# Shaping a minibinder for Avd

How can a small protein grip a surface that mixes exposed aromatic rings with long, charged side chains? Rings favour a nonpolar covering, while charges are costly to bury without a partner. This is the problem posed by a largely helical site on Avd, a diversity-generating retroelement protein from Chloroflexota.

Target sequence: MSESPIFVKTYDLIQWLLPRTLKFSREYRFALAVPIQNHAFALQRCLIEAARANEKRETAYHLRQADVELTLLRYKIRLSRDLRVLNFQGYEHAGRLIDEVGRLLGGWMKQRGVDDAKAS

Starting binder, 65 residues: SLREELVKLLQKLEAKLKQKKAKLFKEVMAAQKAGDEEAEAAAVKAFDITEEQIAEVKAQINRNQ

Modelled complex:
């Protein structure tokens, strides 16, 4: 009945990112805004699939894919700052939201014995 | 245990670095408000270095469980 914290934090991340990326300048809509949104939704999908998986290997696969999506999201957020599409305050805030999801994802991966080498 | 003590020390370091990052964020904001491009660039660089240090400390904590 209670919602797992990682899904709450992923929703919070999406809820902040979506309207913020819609404010990106038009030149970067397809290069940055849409890919960022896609990474955030793909992350959510991977986490849902990991939670619904029946086998350890399937759970591990989806958790690894979630980690890839979160990593790509982090890179594109940094690039958005470097290109001045996202101001420094927005970069820092996005980073905090990403870090919280990352902490919870890392804990889930460790609990399942998933590839800790990628977390370092 | 010694491993648990190491993790506690690393967690204290992480907290100190997070405090430093928060202070640097304020310095970036103040430099932007003042229009001081040199101070802003220096503060952003220090902020980025501090982020890297936090990531390294988090990785060390994770390796020691």
């Amino acid at each position: 009945m209670s919602e797992s914290p990682i899904f709450v934090k992923t929703y919070d991340l999406i809820q902040w990112l979506l309207p913020r990326t819609l404010k990106f300048s038009r030149e970067y809509r397809f290069a940055l805004a849409v890919p960022i949104q896609n990474h955030a939704f793909a992350l959510q999908r991977c986490l849902i699939e990991a939670a619904r998986a029946n086998e350890k290997r399937e759970t591990a696969y989806h958790l690894r894919q979630a980690d890839v999506e979160l990593t790509l999201l982090r890179y594109k957020i940094r690039l958005s700052r470097d290109l001045r599409v996202l101001n420094f305050q927005g970069y820092e805030h996005a980073g905090r939201l990403i870090d919280e999801v990352g902490r919870l994802l890392g804990g889930w991966m460790k609990q399942r014995g998933v590839d800790d080498a990628k977390a370092s | 245990s010694l491993r648990e003590e190491l993790v506690k020390l690393l967690q204290k370091l992480e907290a100190k670095l997070k405090q430093k990052k928060a202070k640097l964020f304020k310095e970036v904001m103040a430099a932007q408000k003042a229009g001081d491009e040199e101070a802003e660039a220096a503060a952003v660089k220090a902020f980025d270095i501090t982020e890297e240090q936090i990531a390294e400390v988090k990785a060390q904590i994770n390796r020691n469980q």

All structures here are computed, and every outcome is a prediction about the interface rather than a measurement.

At the start, the binder's Phe25, Val28 and Met29 (first helix) join Val44 and Phe47 (second helix) around the target's Phe88. Farther along the second helix, Asp48 pairs with target Arg78 and Arg81, Glu51 hydrogen-bonds to target Tyr91, and Asn62 reaches target Lys110. Each round mutates the running best binder and is compared with it.

## Round 1: L24I/K58F

Is complex formation favoured or disfavoured by L24I/K58F?

Result: Favoured, in the prediction, and this becomes the running best.

Binder Lys58 only grazed target Asp99, whereas Phe58 lies against target Arg103, plausibly because a flat ring suits arginine better than another positive charge does. Position 24 makes no steady contact either way. The pose also shifts: binder Glu40 gains a salt bridge to target Arg84, and Asn62 loses its side-chain hydrogen bond to target Lys110.

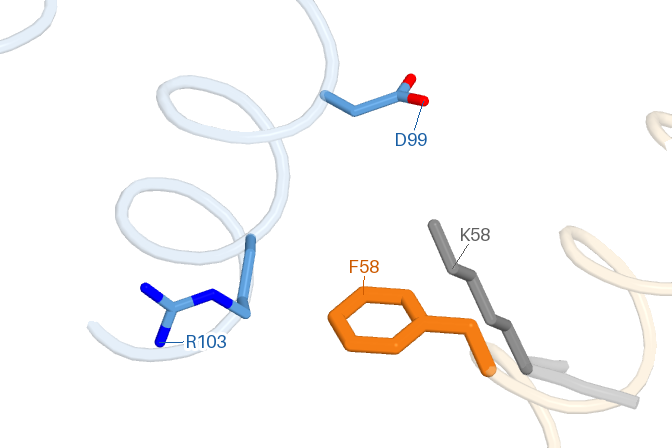
K58F near target Asp99 and Arg103, with the old side chain gray, the new one orange and target residues blue. Throughout, dashed lines are the polar contacts of just the one model drawn; the text follows the consensus of the predictions, so the two can differ.

## Round 2: V44F/Q65W

May I ask whether V44F/Q65W loosens the binder's hold?

Result: Yes, the predicted hold is greatly reduced.

Binder Val44 sat against target Phe88, and the terminal Gln65 made a backbone hydrogen bond to target Lys110. The variant has no reliable placement. A ring at 44 may crowd its neighbours, though either mutation could be responsible.

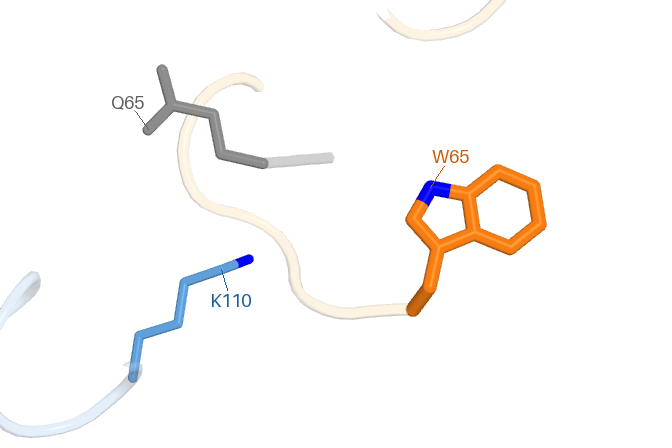
Q65W near target Lys110, overlaid on the earlier pose.

## Round 3: F25L/D48Q

Up, down or flat: where does F25L/D48Q send binding?

Result: Sharply down, as modelled.

Binder Phe25 covered target Phe88, Gln89 and Glu92, while Asp48 paired with two target arginines. Leucine offers less surface and glutamine no charge, so both contacts may suffer. No convincing pose emerges.

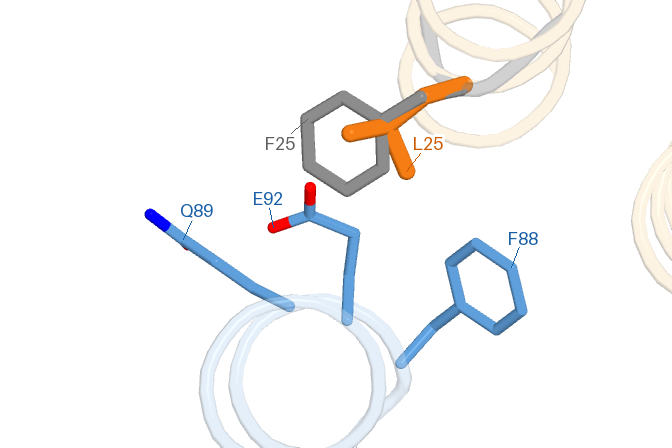
F25L near target Phe88, Gln89 and Glu92, overlaid on the earlier pose.

## Round 4: E51A/N62S

Is binding impaired by E51A/N62S?

Result: Not at all; predicted binding is enhanced, and both mutations are carried forward.

Binder Ala51 gives up the glutamate's packing and hydrogen bond with target Tyr91. Ser62 keeps the backbone hydrogen bond to target Lys110. These contacts do not explain the gain, although alanine favours helices and removes a charge that may have been costly to bury.

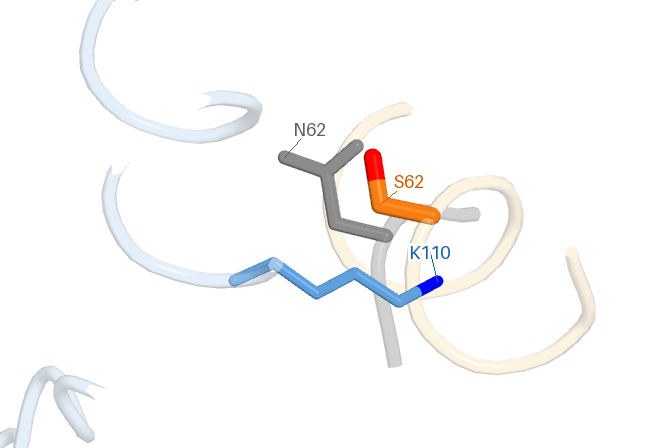
N62S beside target Lys110.

## Round 5: L9E/F58K

Does L9E/F58K raise binding?

Result: It doesn't; it lowers predicted binding substantially.

Returning binder position 58 to lysine removes the packing on target Arg103, consistent with a useful role for the ring. Position 9, in the first helix, has no steady target contact, but a charge replacing leucine could also unsettle the binder's fold.

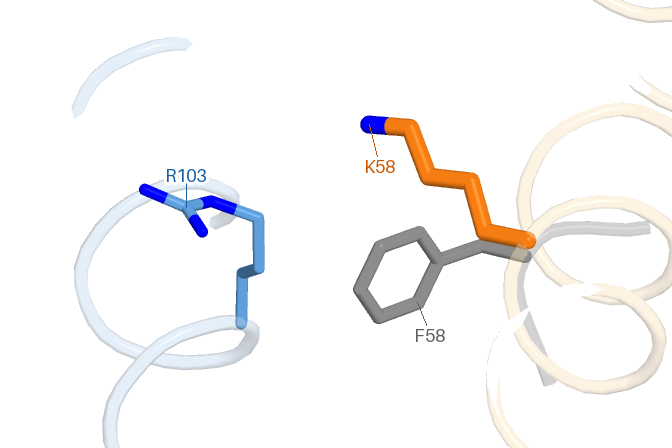
F58K beside target Arg103.

## Round 6: F25L/V44E

If I introduce F25L/V44E, does binding go down?

Result: Yes, the prediction drops steeply.

Both original binder residues touched target Phe88. Shrinking one and charging the other probably spoils that ring's nonpolar surroundings, and the model cannot place the binder confidently.

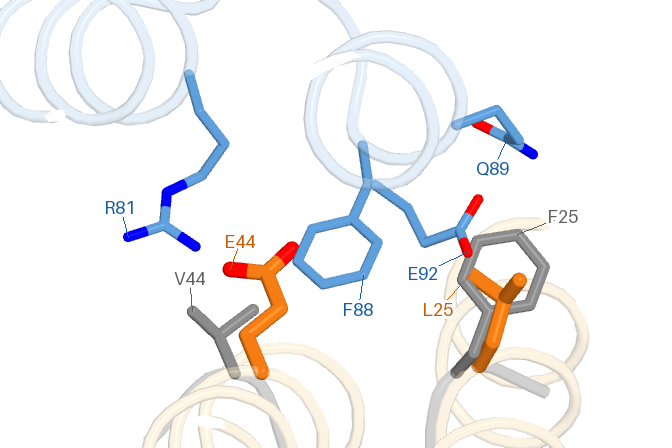
F25L/V44E with target Arg81, Phe88, Gln89 and Glu92.

## Round 7: F47V/S62H

Does F47V/S62H favour or disfavour the complex?

Result: The computed complex is strongly disfavoured.

Binder Phe47 spanned target Phe88, Tyr91 and Glu92, a reach that valine is unlikely to match. Histidine also adds bulk where Ser62 met target Lys110. With the pose uncertain, the new contacts cannot be read.

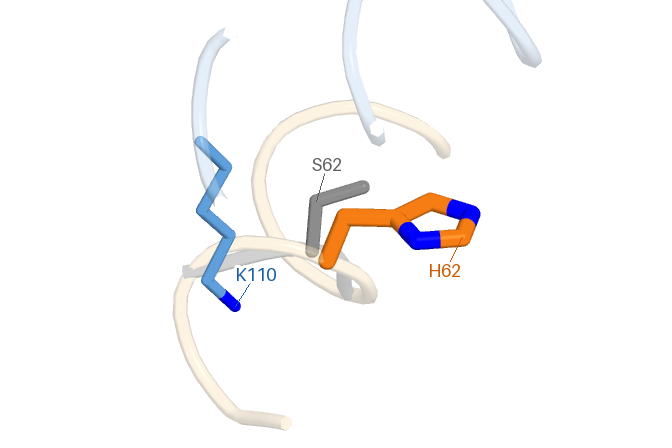
S62H near target Lys110, overlaid on the earlier pose.

## Round 8: V44Q/F47M

Does V44Q/F47M reduce the binder's hold?

Result: Yes, the expected hold is far weaker.

Two binder residues that lay against target Phe88 change together: one becomes polar, and the other trades a rigid ring for a flexible chain. Either could undermine the packing, and no dependable pose is found.

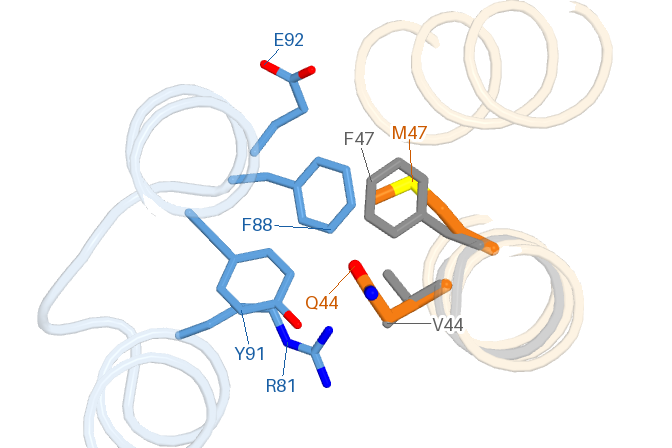
V44Q/F47M with target Arg81, Phe88, Tyr91 and Glu92, overlaid on the earlier pose.

## Round 9: F47L/R63S

Does binding move up, down or stay flat with F47L/R63S?

Result: Far down, in the prediction, with no settled pose.

Binder Arg63 only brushed target Lys110, so suspicion falls on position 47. Leucine is nonpolar but lacks a flat face to present to target Phe88 and Tyr91.

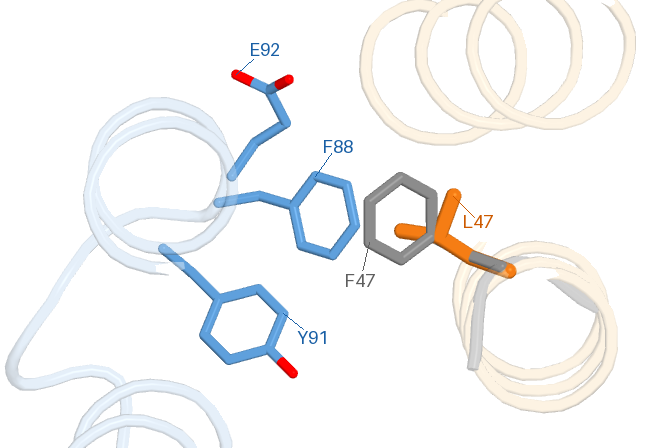
F47L near target Phe88, Tyr91 and Glu92, overlaid on the earlier pose.

## Round 10: M29L/F47A

Does M29L/F47A impair binding?

Result: Yes, modelled binding is severely impaired.

Alanine removes the binder's Phe47 ring altogether, while leucine puts a branched chain where Met29 met target Phe88. The cluster probably no longer fits, and the binder's placement becomes unreliable.

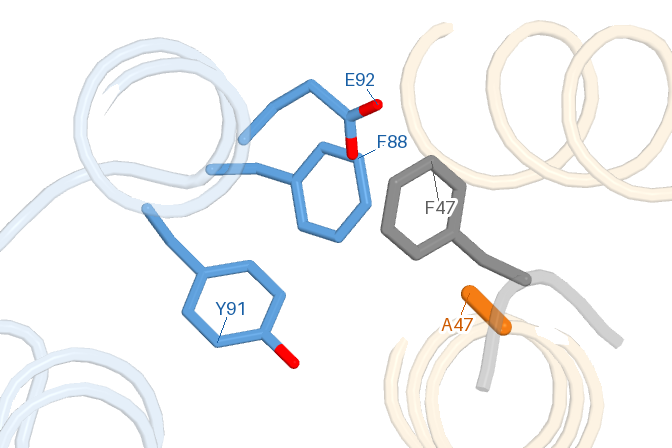
F47A with target Phe88, Tyr91 and Glu92.

## Round 11: F47H/F58E

Will F47H/F58E raise binding?

Result: No, it is predicted to lower it greatly.

Binder His47 still touches target Phe88 and now hydrogen-bonds to Glu92, but loses Tyr91. Glu58 swaps packing on target Arg103 for a salt bridge. The new polar bonds apparently do not repay the lost nonpolar surface.

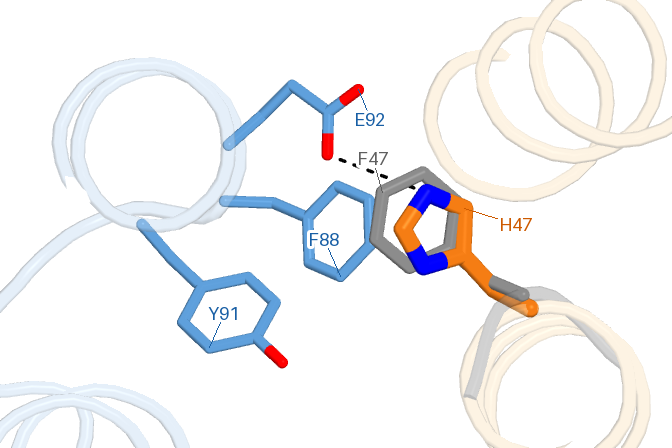
F47H with target Phe88, Tyr91 and Glu92.

## Round 12: D48A/F58I

If I make D48A/F58I, does binding fall?

Result: Yes, computed binding falls a long way.

Binder Ala48 loses the salt bridges to target Arg78 and Arg81, a likely cost. Ile58 packs against target Asp99 and Arg103, and binder Glu14 pairs with that arginine. However, binder Ser62 loses its bond to target Lys110, which now has the binder's like-charged Arg3 nearby.

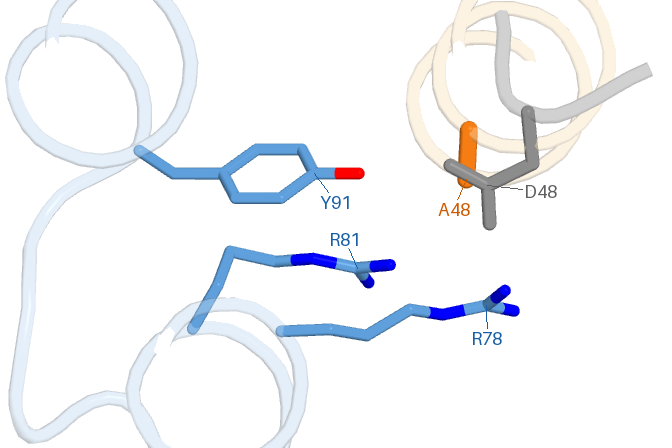
D48A with target Arg78, Arg81 and Tyr91.

## Round 13: D48E/F58W

Is complex formation helped or hindered by D48E/F58W?

Result: Greatly hindered, according to the prediction.

Binder Glu48 keeps both salt bridges and adds a hydrogen bond to target Tyr91. Trp58 still lies on target Arg103, which also pairs with binder Glu14. The contacts do not account for the loss; the larger side chains may simply fit less comfortably.

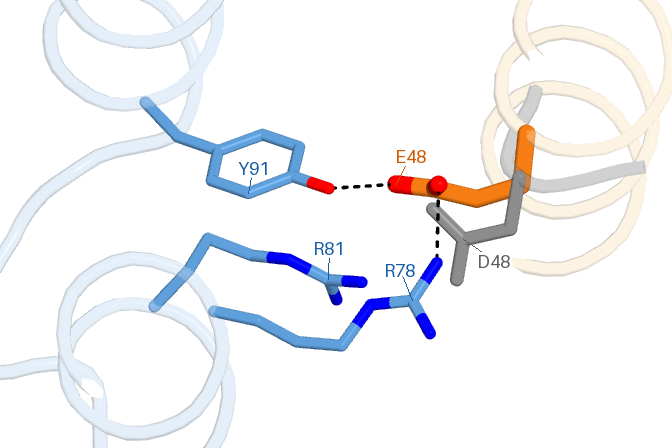
D48E with target Arg78, Arg81 and Tyr91.

## Round 14: F58T/Q65Y

Might F58T/Q65Y weaken the hold?

Result: Yes, the modelled hold is reduced.

Binder Thr58 still meets target Arg103, and Tyr65 only skims target Lys110, as glutamine did. The same partners remain, but threonine presumably covers less of the arginine than phenylalanine does.

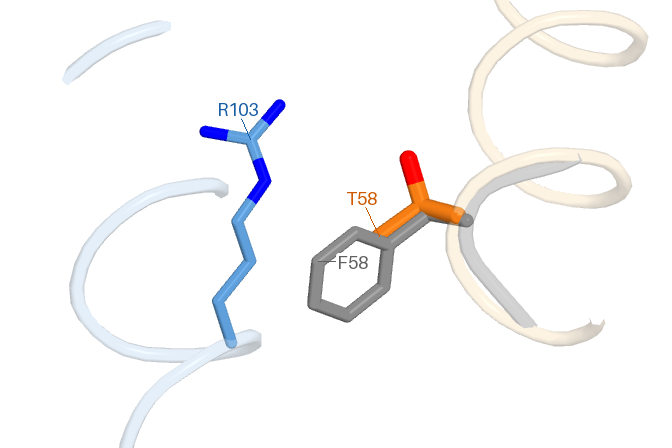
F58T beside target Arg103.

## Round 15: Q19E/A55M

Up, down or flat: what does Q19E/A55M do to binding?

Result: Up, as predicted, giving a new running best.

Binder Ala55, in the second helix, made no steady contact. Methionine reaches target Asp99 and Arg103, plausibly filling space beside the binder's Phe58. Binder Val44 also gains packing on target Arg81, and Asp48 a hydrogen bond to target Tyr91. Position 19 remains without a steady contact, though its contribution is not isolated.

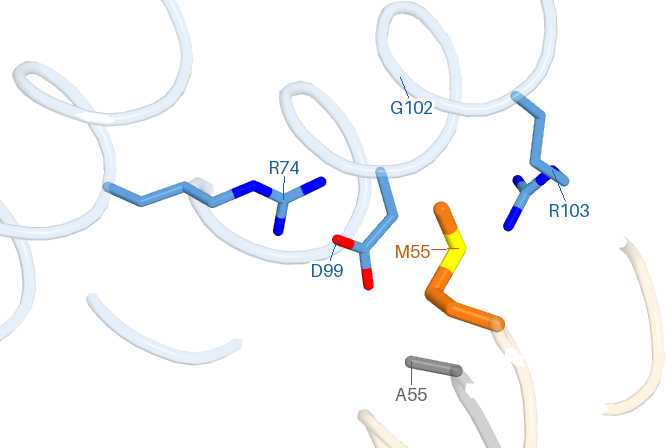
A55M with target Arg74, Asp99, Gly102 and Arg103.

## Round 16: F47Y/S62D

Is binding impaired by F47Y/S62D?

Result: Yes, predicted binding is impaired.

Binder Asp62 adds a salt bridge to target Lys110, but Tyr47 loses contact with target Glu92. Binder Val44 also leaves target Arg81 and Phe88, and Asp48 loses its bond to target Tyr91. The added hydroxyl may disturb the cluster.

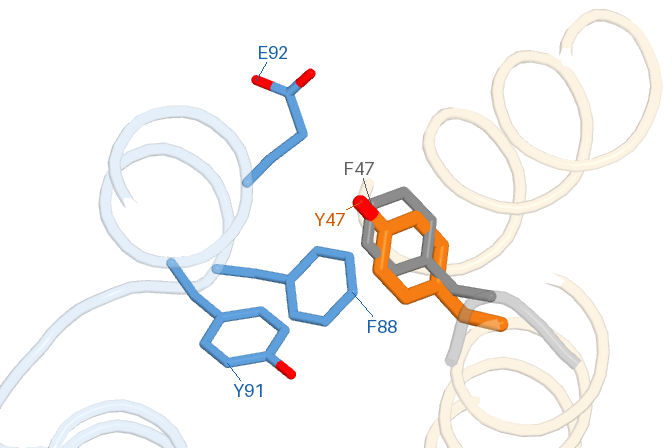
F47Y with target Phe88, Tyr91 and Glu92.

## Round 17: K21R/M29F

Does K21R/M29F strengthen binding?

Result: It doesn't; expected binding is much lower, and the pose is uncertain.

In the binder's first helix, Lys21 scarcely reached target Arg96, while Met29 rested on target Phe88 and Gln89. A rigid ring may not fit where methionine could bend, and arginine keeps a like charge near target Arg96.

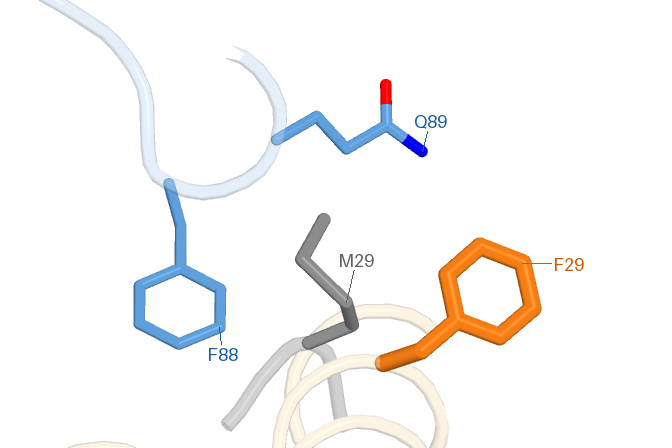
M29F with target Phe88 and Gln89.

## Round 18: V44A/S62D

If I introduce V44A/S62D, does binding decline?

Result: Yes, it drops heavily in the model.

Binder Ala44 hardly reaches target Arg81 and Phe88, suggesting that valine's bulk matters. Asp62 keeps the backbone bond to target Lys110 but forms no salt bridge here. A new pairing of binder Glu52 with target Arg78 does not compensate.

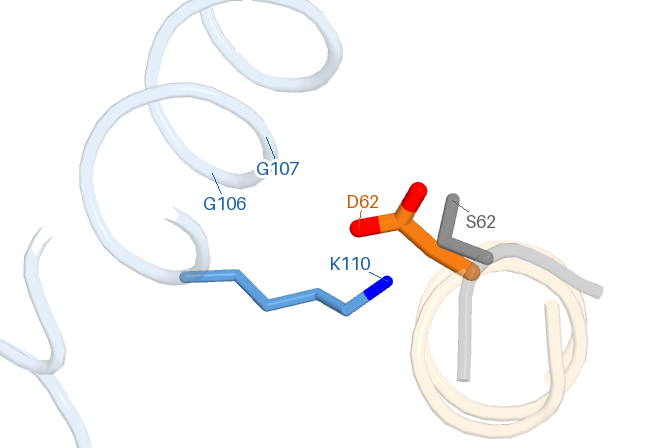
S62D with target Gly106, Gly107 and Lys110.

## Round 19: V44T/F47W

Is the complex favoured or disfavoured by V44T/F47W?

Result: Strongly disfavoured, as computed.

Binder Trp47 keeps phenylalanine's partners, and Glu52 pairs with target Arg78. Thr44 retains target Arg81 but loses Phe88. Threonine's polarity, tryptophan's size or both may disrupt the fit.

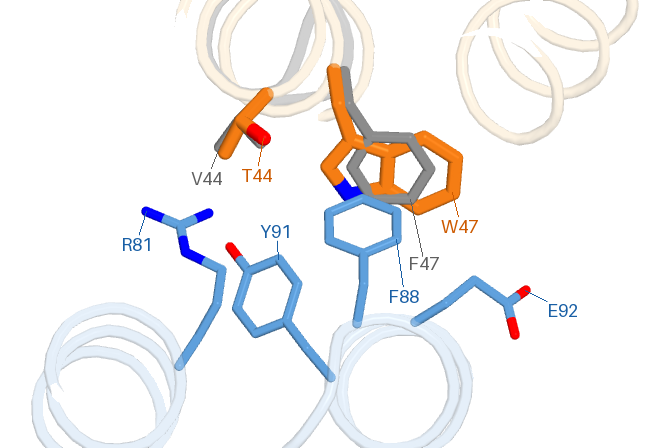
V44T/F47W with target Arg81, Phe88, Tyr91 and Glu92.

## What the target wants

The best design comes from round 15 and carries Q19E/L24I/E51A/A55M/K58F/N62S. Its interface is confidently modelled, and its predicted binding is far better than at the start.

Final binder: SLREELVKLLQKLEAKLKEKKAKIFKEVMAAQKAGDEEAEAAAVKAFDITAEQIMEVFAQISRNQ

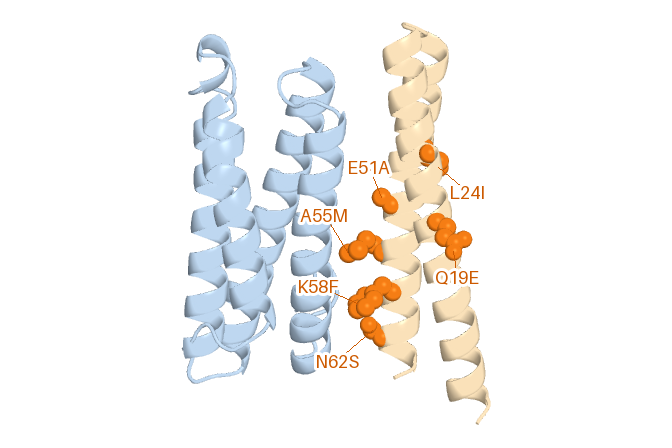
The final complex, with the target pale blue, the binder pale orange and side chains that differ from the start as orange spheres.

The predictions favour a close nonpolar fit around target Phe88, supplied by binder Phe25, Val28, Met29, Val44 and Phe47. Every variant altering this cluster fares worse, though each carries two mutations. Phenylalanine at 47 and valine at 44 outlast smaller, larger and more polar replacements.

Beside that cluster, the models favour a short acidic side chain at binder position 48 for target Arg78 and Arg81, with Glu40 meeting target Arg84. Target Arg103 appears to prefer packing from binder Met55 and Phe58 over a charged side chain at 58. Small residues serve at binder positions 51 and 62, the latter reaching target Lys110 through a backbone hydrogen bond.

The predictions argue against resizing the cluster's side chains, adding polarity there, or trading well-fitted packing for an extra salt bridge or hydrogen bond.